User: The target is an F5/8 type C domain-containing protein from Pseudomonadota: MAKILVTKYENQADATVCEVAYESQADLCWYETPYEQQAQGDAKWLFVDYESQASFKIFKVKYEGQADIKAFQVKYPEQAGWRNAAHKFVGKMG

The starting binder is a nanobody: QVQLVETGGGLVQPGGSLRLSCTASGFDFPLFSMTWYRQAPGKQRELVAVIKRGDGATNYTDSVRGRFTISRDNTKNMVYLQMNSLKPEDTAVYYCNVNDDDSWGQGTQVTVSS

Predicted complex (target, then binder):
């Protein structure tokens, strides 16, 4: 269950994430859900406000060269998933 | 508070080399990735090279790949940029920074001119 905290500082986060302009550039295509029961796996994200609620913590970065994960937000949950199946964070976010 | 001091810039002929240094303070340096940026007159600041926290993995913008090398010394809180095979298009003020921090040093001027 991917309960995602956006951190203020890099040292607080499990990974750095850069939003990319195109799905073809992404390691992970993610879907935002407001419902905990829909936040299954790595790619369906429920944003949380506190570290105690989070399954995974991210720090947002401006440049792809700074990112552990290149991410692209999708509109439909069936589009969500890893595009890089060998990524070191596969199975680690949920 | 974050403080960053860049040194090592200068005037060099095309094909020459320079080594930039960055002294960082005000944060727990080994726990943060560090980035060199550059800004030429009239252009936006651009990413040049990144060195990650932890394993020290590096990344470079395409125009400098193979010519520039970023490195760090966590015991001295220093980041370096070795710049080889310099070209006139590398002329810029170079800055180091920690990810997404708004605290910038004065930078160091690199001028590559024949």
């Amino acid at each position: 269950m991917a309960k995602i905290l956006v951190t203020k500082y890099e040292n607080q986060a499990d990974a750095t994430v850069c939003e990319v302009a195109y799905e073809s550039q992404a390691d992970l295509c993610w879907y935002e859900t407001p419902y905990e029961q829909q936040a299954q796996g790595d790619a369906k994200w429920l944003f949380v406000d506190y570290e105690s609620q989070a399954s995974f913590k991210i720090f947002k970065v401006k440049y792809e060269g700074q990112a552990d994960i290149k991410a692209f937000q999708v509109k439909y949950p069936e589009q969500a998933g890893w595009r890089n199946a060998a990524h070191k964070f596969v199975g680690k976010m949920g | 508070q974050v403080q960053l001091v860049e040194t090592g810039g200068g005037l060099v002929q095309p094909g020459g080399s320079l080594r930039l240094s960055c002294t960082a303070s005000g944060f727990d340096f080994p726990l943060f990735s560090m980035t060199w940026y550059r800004q030429a007159p009239g252009k936006q600041r651009e990413l040049v090279a990144v060195i990650k926290r932890g394993d020290g993995a590096t990344n470079y913008t395409d125009s400098v790949r193979g010519r520039f090398t970023i490195s760090r010394d966590n015991t001295k809180n220093m980041v370096y940029l070795q710049m080889n095979s310099l070209k006139p298009e590398d002329t810029a003020v170079y800055y180091c920074n920690v990810n997404d921090d708004d605290s910038w040093g004065q930078g160091t001027q690199v001028t590559v001119s024949s």

Where do they meet?

Advisor: The nanobody covers two stretches of the target, around Glu10 and Gln66, using its three CDR loops and framework residues Tyr37 and Leu47. Numbering is sequential along each chain. All structures here are computed, so every binding effect is a prediction rather than a measurement.

User: The first trial puts histidine in place of Lys52 and isoleucine in place of Asp100. In CDR2, Lys52 forms salt bridges with target Glu10 and Asp68 and hydrogen-bonds to Thr16 and Gln66's backbone; in CDR3, Asp100 grazes target Lys62. Does this raise, lower or preserve binding?

Advisor: Lowers it sharply, by prediction, leaving no reliable pose. Histidine is shorter and mostly neutral, so it probably cannot bridge those acids, though either substitution could be responsible.

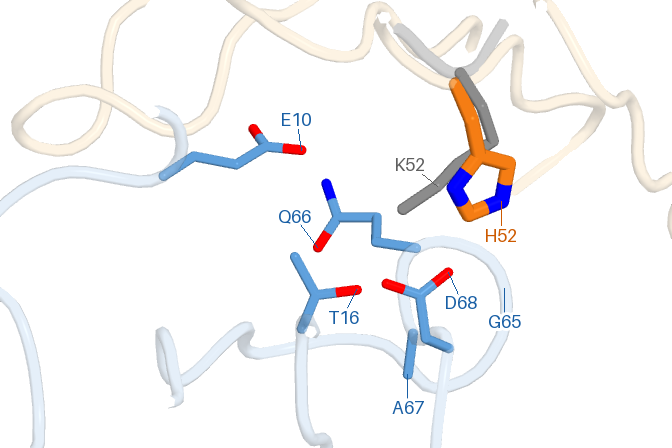
Histidine in place of Lys52 near target Glu10, Thr16, Gln66 and Asp68, with the old side chain gray, the new orange and the target's residues blue. Each close-up shows one of several predicted models, with close polar atoms joined by dashes; a bond that most other predictions lack is treated as absent in the text.

User: Take arginine in place of Thr35, which hydrogen-bonds to target Gln66, and alanine in place of Val50, which rests against it. Would this beat the starting design?

Advisor: Probably not; it is predicted to fall far short, with its placement uncertain. Arginine may crowd Gln66 while alanine withdraws support.

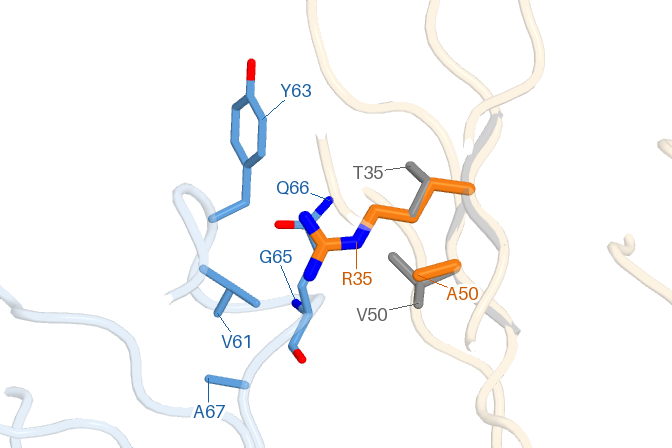
Arginine in place of Thr35 and alanine in place of Val50, overlaid on the earlier pose near target Tyr63 and Gln66.

User: CDR2's Arg53 lies against target Glu10, forms a salt bridge with it, and hydrogen-bonds to the backbone of Glu10 and Ala13. With leucine in place of Arg53 and serine in place of Asp100, does the binder hold on differently?

Advisor: Yes, its predicted hold is far weaker, and no clear pose emerges. Leucine's side chain offers neither charge nor hydrogen bonds, a likely cause.

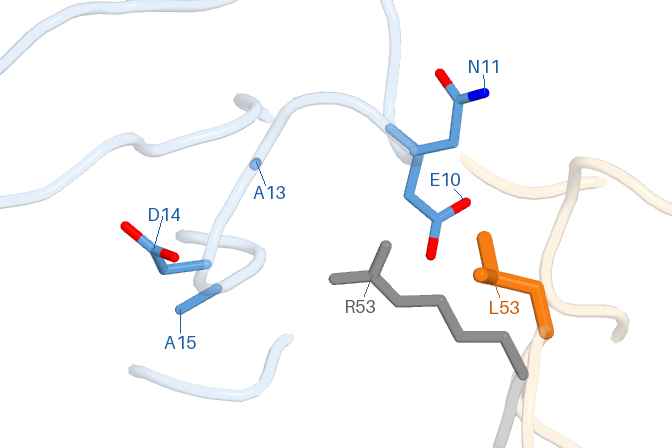
Leucine in place of Arg53, near target Glu10 and Ala13.

User: Consider leucine in place of Asn59, which brushes target Gly65, and tyrosine in place of Asn99, which hydrogen-bonds to target Glu10 and touches target Phe59. A weaker or stronger partner?

Advisor: Much weaker, the prediction suggests, without a trustworthy pose. Tyrosine may be too bulky at 99, but leucine's part is unknown.

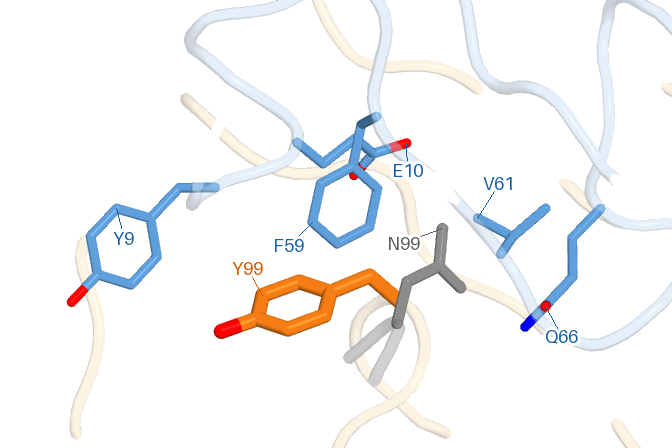
Tyrosine in place of Asn99, near target Glu10, Phe59 and Val61.

User: CDR1's Ser33 hydrogen-bonds to target Glu10 through both backbone and side chain. How would tyrosine in place of Ser33, with alanine in place of Asp100, change the interaction?

Advisor: It would be expected to weaken it greatly, and the binder finds no settled position. A ring probably cannot fit where serine's small hydroxyl meets Glu10.

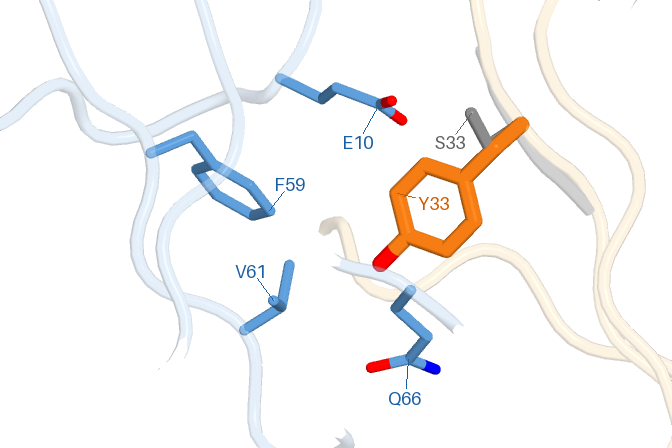
Tyrosine in place of Ser33, overlaid on the earlier pose near target Glu10 and Gln66.

User: Does histidine in place of Ser33, with serine in place of Thr35, raise, lower or preserve binding? The old residues bond to target Glu10 and Gln66, respectively.

Advisor: Lowers it steeply in the prediction, with no dependable pose. Serine retains threonine's hydroxyl, so the bulkier histidine is the likelier culprit.

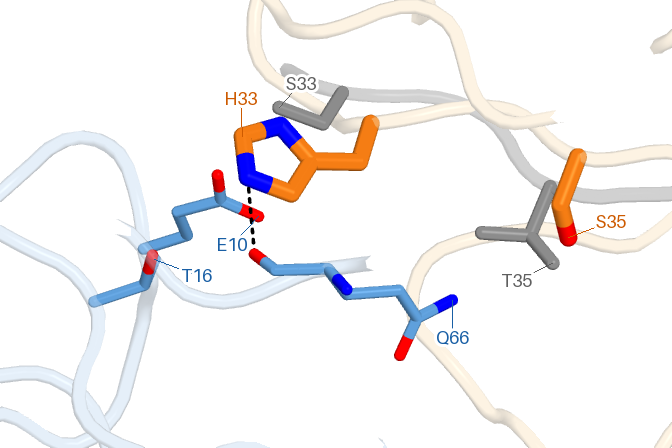
Histidine in place of Ser33 and serine in place of Thr35, near target Glu10 and Gln66.

User: CDR1's Leu31 leans on target Asn11. Would glutamine in place of Leu31, with tyrosine in place of Ser33, outdo the best design so far?

Advisor: Probably not; computed binding is far poorer and the pose unresolved. Tyrosine may again crowd target Glu10, so this says little about glutamine.

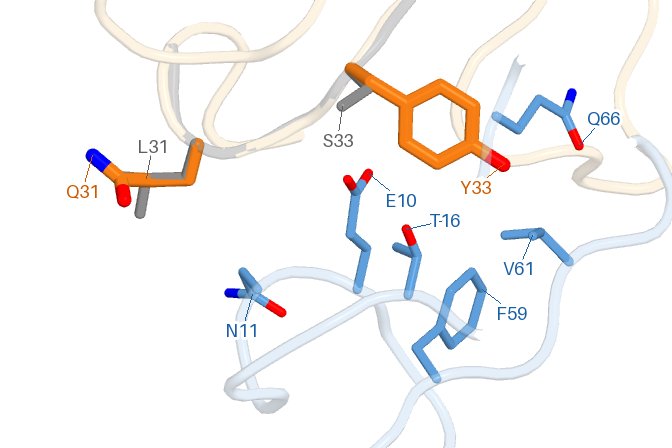
Tyrosine in place of Ser33 and glutamine in place of Leu31, overlaid on the earlier pose near target Glu10 and Asn11.

User: At those same contacts, does phenylalanine in place of Leu31, with asparagine in place of Ser33, alter the hold?

Advisor: Yes, the modelled hold is much worse, with no convincing arrangement. Even asparagine may be too large beside target Glu10, although phenylalanine could also interfere.

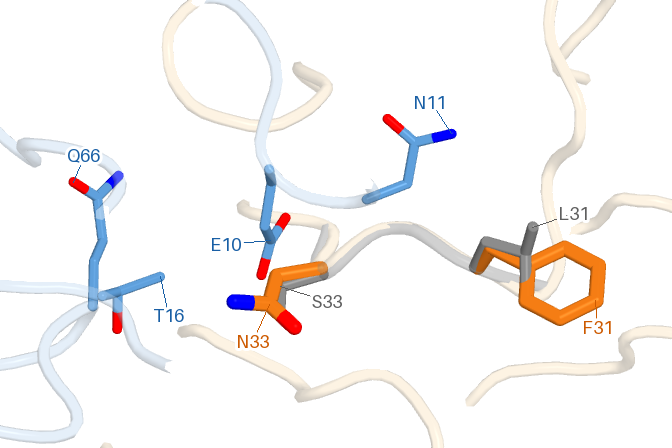
Asparagine in place of Ser33 and phenylalanine in place of Leu31, overlaid on the earlier pose near target Glu10 and Asn11.

User: Phe32 sits against target Glu10 and Asn11, and Val50 against Gln66. Is a variant with leucine in place of Phe32 and lysine in place of Val50 weaker or stronger?

Advisor: Far weaker, by prediction, and it cannot be placed reliably. Losing the ring's broad surface or burying lysine's charge could each explain that.

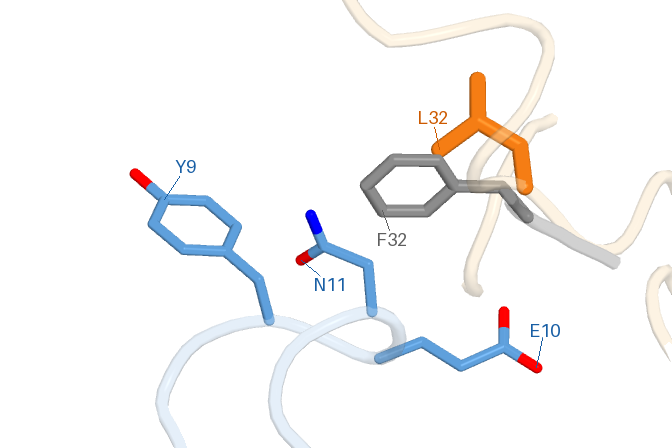
Leucine in place of Phe32, overlaid on the earlier pose near target Tyr9, Glu10 and Asn11.

User: Ser33 and Lys52 both engage target Glu10. What would arginine in place of Ser33 and histidine in place of Lys52 do to the interaction?

Advisor: They are predicted to weaken it severely, leaving the pose in doubt. Arginine's charge suits an acid, but it may lack room here and apparently cannot make up for the lysine.

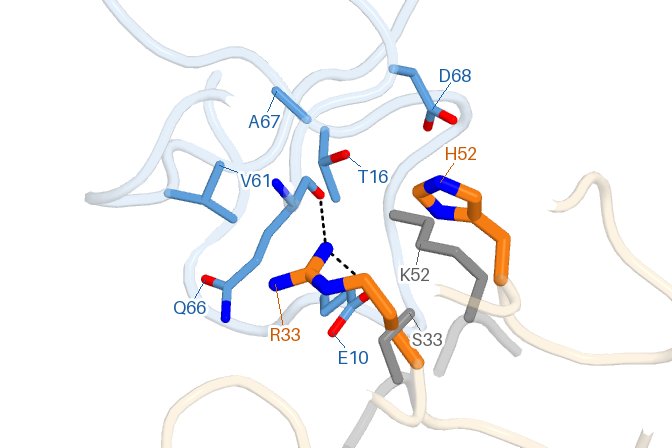
Histidine in place of Lys52 and arginine in place of Ser33, near target Glu10 and Asp68.

User: Leu31 and Phe32 both touch target Asn11. Does binding rise, fall or stay level with tyrosine in place of Leu31 and histidine in place of Phe32?

Advisor: Predicted binding falls a long way, and no firm pose remains. Tyrosine may be oversized, or the smaller, more polar histidine may cover the target poorly.

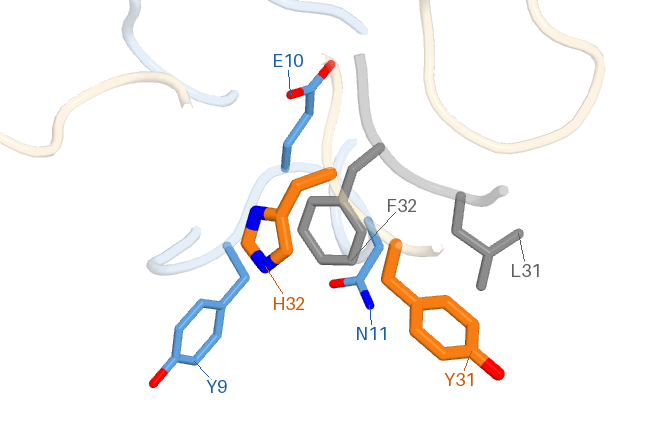
Histidine in place of Phe32 and tyrosine in place of Leu31, near target Tyr9, Glu10 and Asn11.

User: Take histidine in place of Asn59, beside target Gly65, and alanine in place of Asn99, which contacts target Glu10 and Phe59. Would this beat the best design so far?

Advisor: Most likely, yes; it is predicted to bind better, and both substitutions carry forward. His59 settles against Gly65, while Ala99 only skims target Phe59, Val61 and Gln66. The hydrogen bond from 99 to Glu10 disappears, as does Val50's packing against Gln66. A ring may suit the exposed backbone of a glycine, and alanine may relieve crowding, but neither can be credited alone.

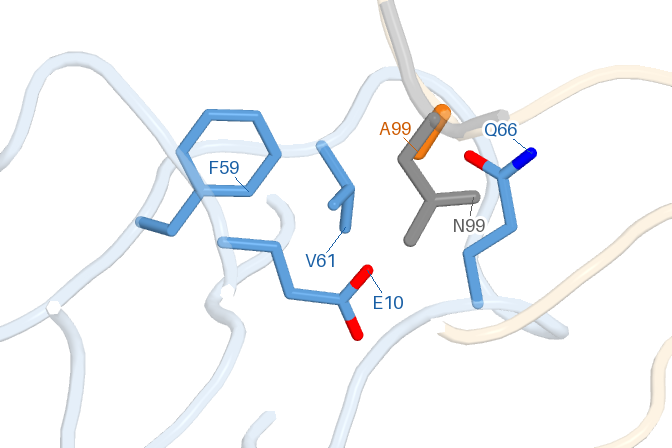
Alanine in place of Asn99, near target Glu10, Phe59, Val61 and Gln66.

User: From that design, does tyrosine in place of Ser33, target Glu10's partner, with threonine in place of His59, against target Gly65, change the hold?

Advisor: Yes, it loses much of its predicted hold and has no clear pose. Every variant with Tyr33 has fared similarly, so threonine's effect is obscured.

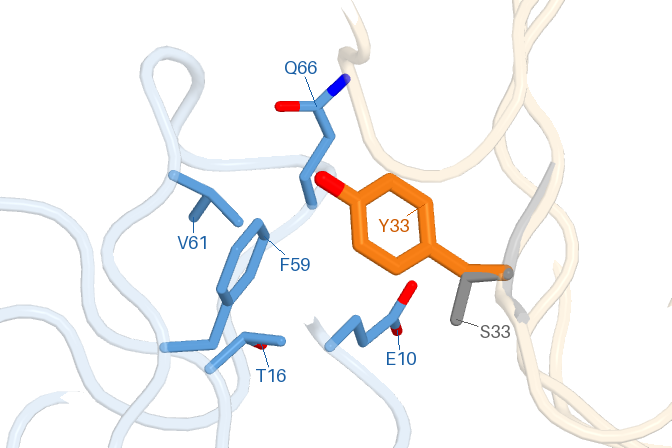
Tyrosine in place of Ser33, overlaid on the earlier pose near target Glu10 and Gln66.

User: Arg53 still binds target Glu10 and Ala13, and Asp100 now skims target Phe59 through Lys62. Do asparagine in place of Arg53 and glutamate in place of Asp100 make a weaker or stronger partner?

Advisor: Much weaker, as modelled, with its position undetermined. Glutamate keeps aspartate's charge, so suspicion falls on asparagine, which lacks arginine's charge and reach.

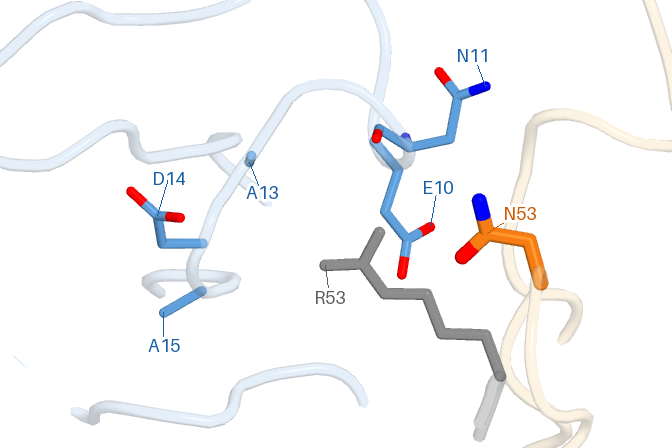
Asparagine in place of Arg53, near target Glu10 and Ala13.

User: How would threonine in place of Leu31, against target Asn11, and tyrosine in place of His59, against target Gly65, change the interaction?

Advisor: They would be expected to strengthen it, and this becomes the best design so far. Thr31 keeps the packing against Asn11 and adds a hydrogen bond, plausibly because a short hydroxyl side chain complements that amide. Tyr59 still covers Gly65, with a larger ring. Either could supply the gain.

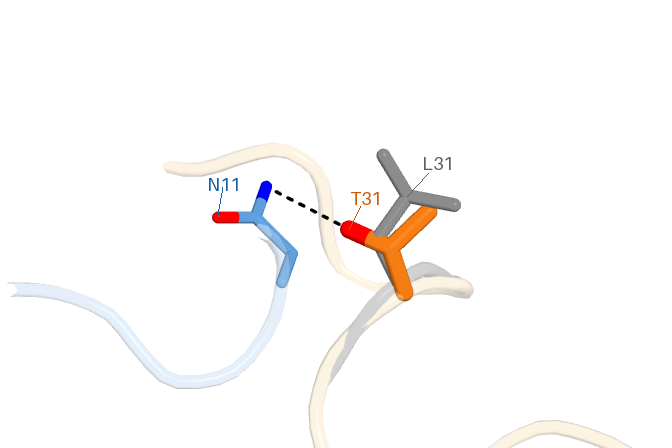
Threonine in place of Leu31, beside target Asn11.

User: In this design Asp100 rests on target Phe59, and Arg53 keeps its contacts. Does leucine in place of Arg53, with glycine in place of Asp100, raise, lower or preserve binding?

Advisor: Lowers it heavily, by prediction, with no credible pose. Leucine again cannot pair with target Glu10, and glycine may also loosen CDR3.

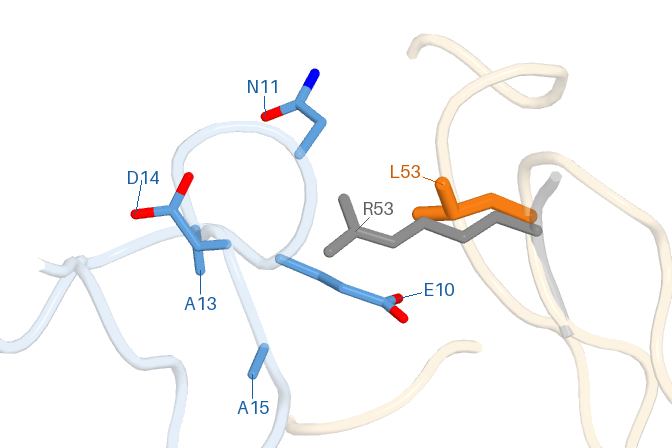
Leucine in place of Arg53, near target Glu10 and Ala13.

User: Would phenylalanine in place of Arg53, at target Glu10 and Ala13, and leucine in place of Ala99, lightly touching target Phe59, Val61 and Gln66, beat the best design so far?

Advisor: Probably not; the prediction puts it far behind. The binder's Phe53 touches Glu10 without the salt bridge or backbone hydrogen bonds, and Leu99 presses against Glu10, Val61 and Gln66. Nonpolar contact seems a poor exchange for those bonds, and leucine may add crowding.

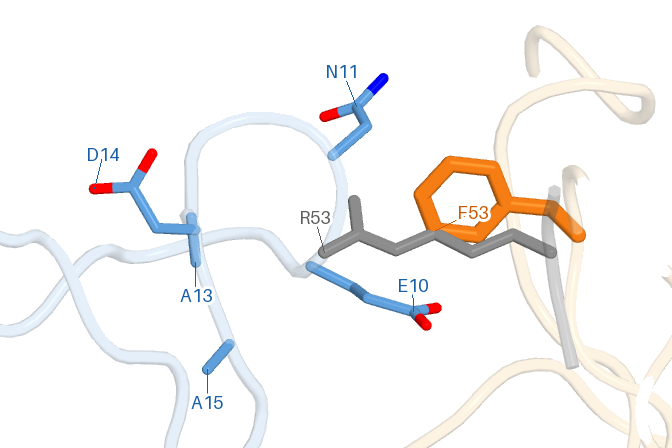
Phenylalanine in place of Arg53, near target Glu10 and Ala13.

User: Phe32 now contacts target Tyr9 as well as Glu10 and Asn11. With leucine in place of Phe32 and tyrosine in place of Arg53, Glu10's salt-bridge partner, is the hold different?

Advisor: Yes, it is predicted to be far weaker. Leu32 reaches only Asn11, and Tyr53 lies against Glu10 without arginine's bonds. Both losses probably contribute.

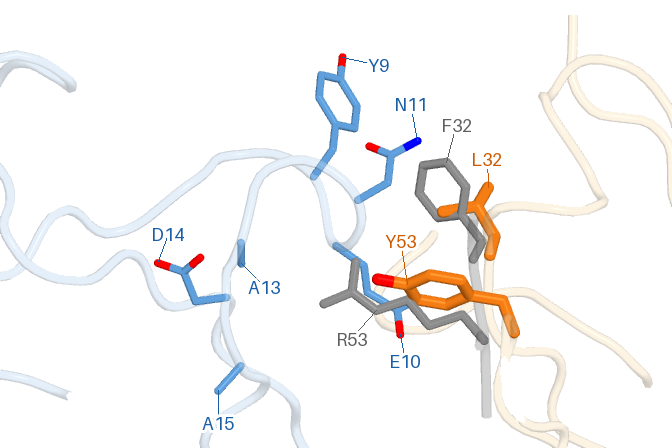
Tyrosine in place of Arg53 and leucine in place of Phe32, near target Tyr9, Glu10 and Asn11.

User: Which design is best overall?

Advisor: The one with threonine in place of Leu31, tyrosine in place of Asn59 and alanine in place of Asn99. It is predicted to bind far better than the start, with a confidently modelled interface: QVQLVETGGGLVQPGGSLRLSCTASGFDFPTFSMTWYRQAPGKQRELVAVIKRGDGATYYTDSVRGRFTISRDNTKNMVYLQMNSLKPEDTAVYYCNVADDDSWGQGTQVTVSS

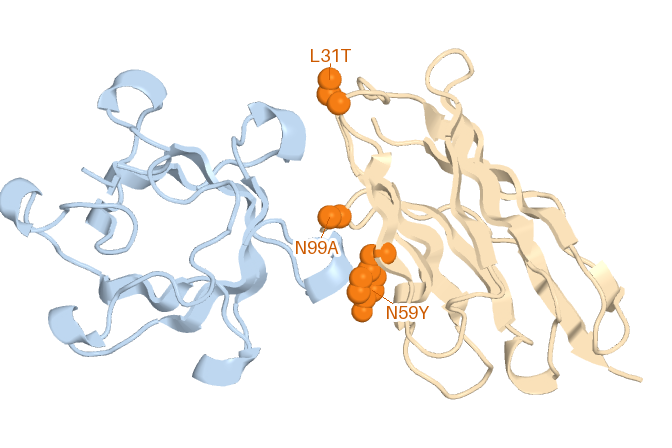
The whole final complex, with the target pale blue, the binder pale orange and side chains that differ from the start as orange spheres.

User: What does this target want from a binder?

Advisor: The predictions favor surrounding target Glu10 with a small hydroxyl at binder position 33, phenylalanine at 32, and arginine at 53, which also bonds to the target's backbone. They favor long, positive Lys52, which in the final model reaches target Asp68, Thr16 and Gln66's backbone, though it no longer pairs with Glu10.

Target Gln66 takes hydrogen bonds from Thr35 and Tyr37 and packing from Leu47 and Val50, while Tyr37 and Leu47 also cover target Tyr63. The binder's Asp100 rests on target Phe59. The gains come with threonine at 31 facing target Asn11, a ring at 59 over target Gly65, and alanine at 99.

The predictions argue against enlarging 33, removing the positive charge at 52 or 53, shrinking the ring at 32, and putting bulk at 99 or long charged side chains at 35 or 50. Every trial changes two residues, so each of these preferences remains an inference.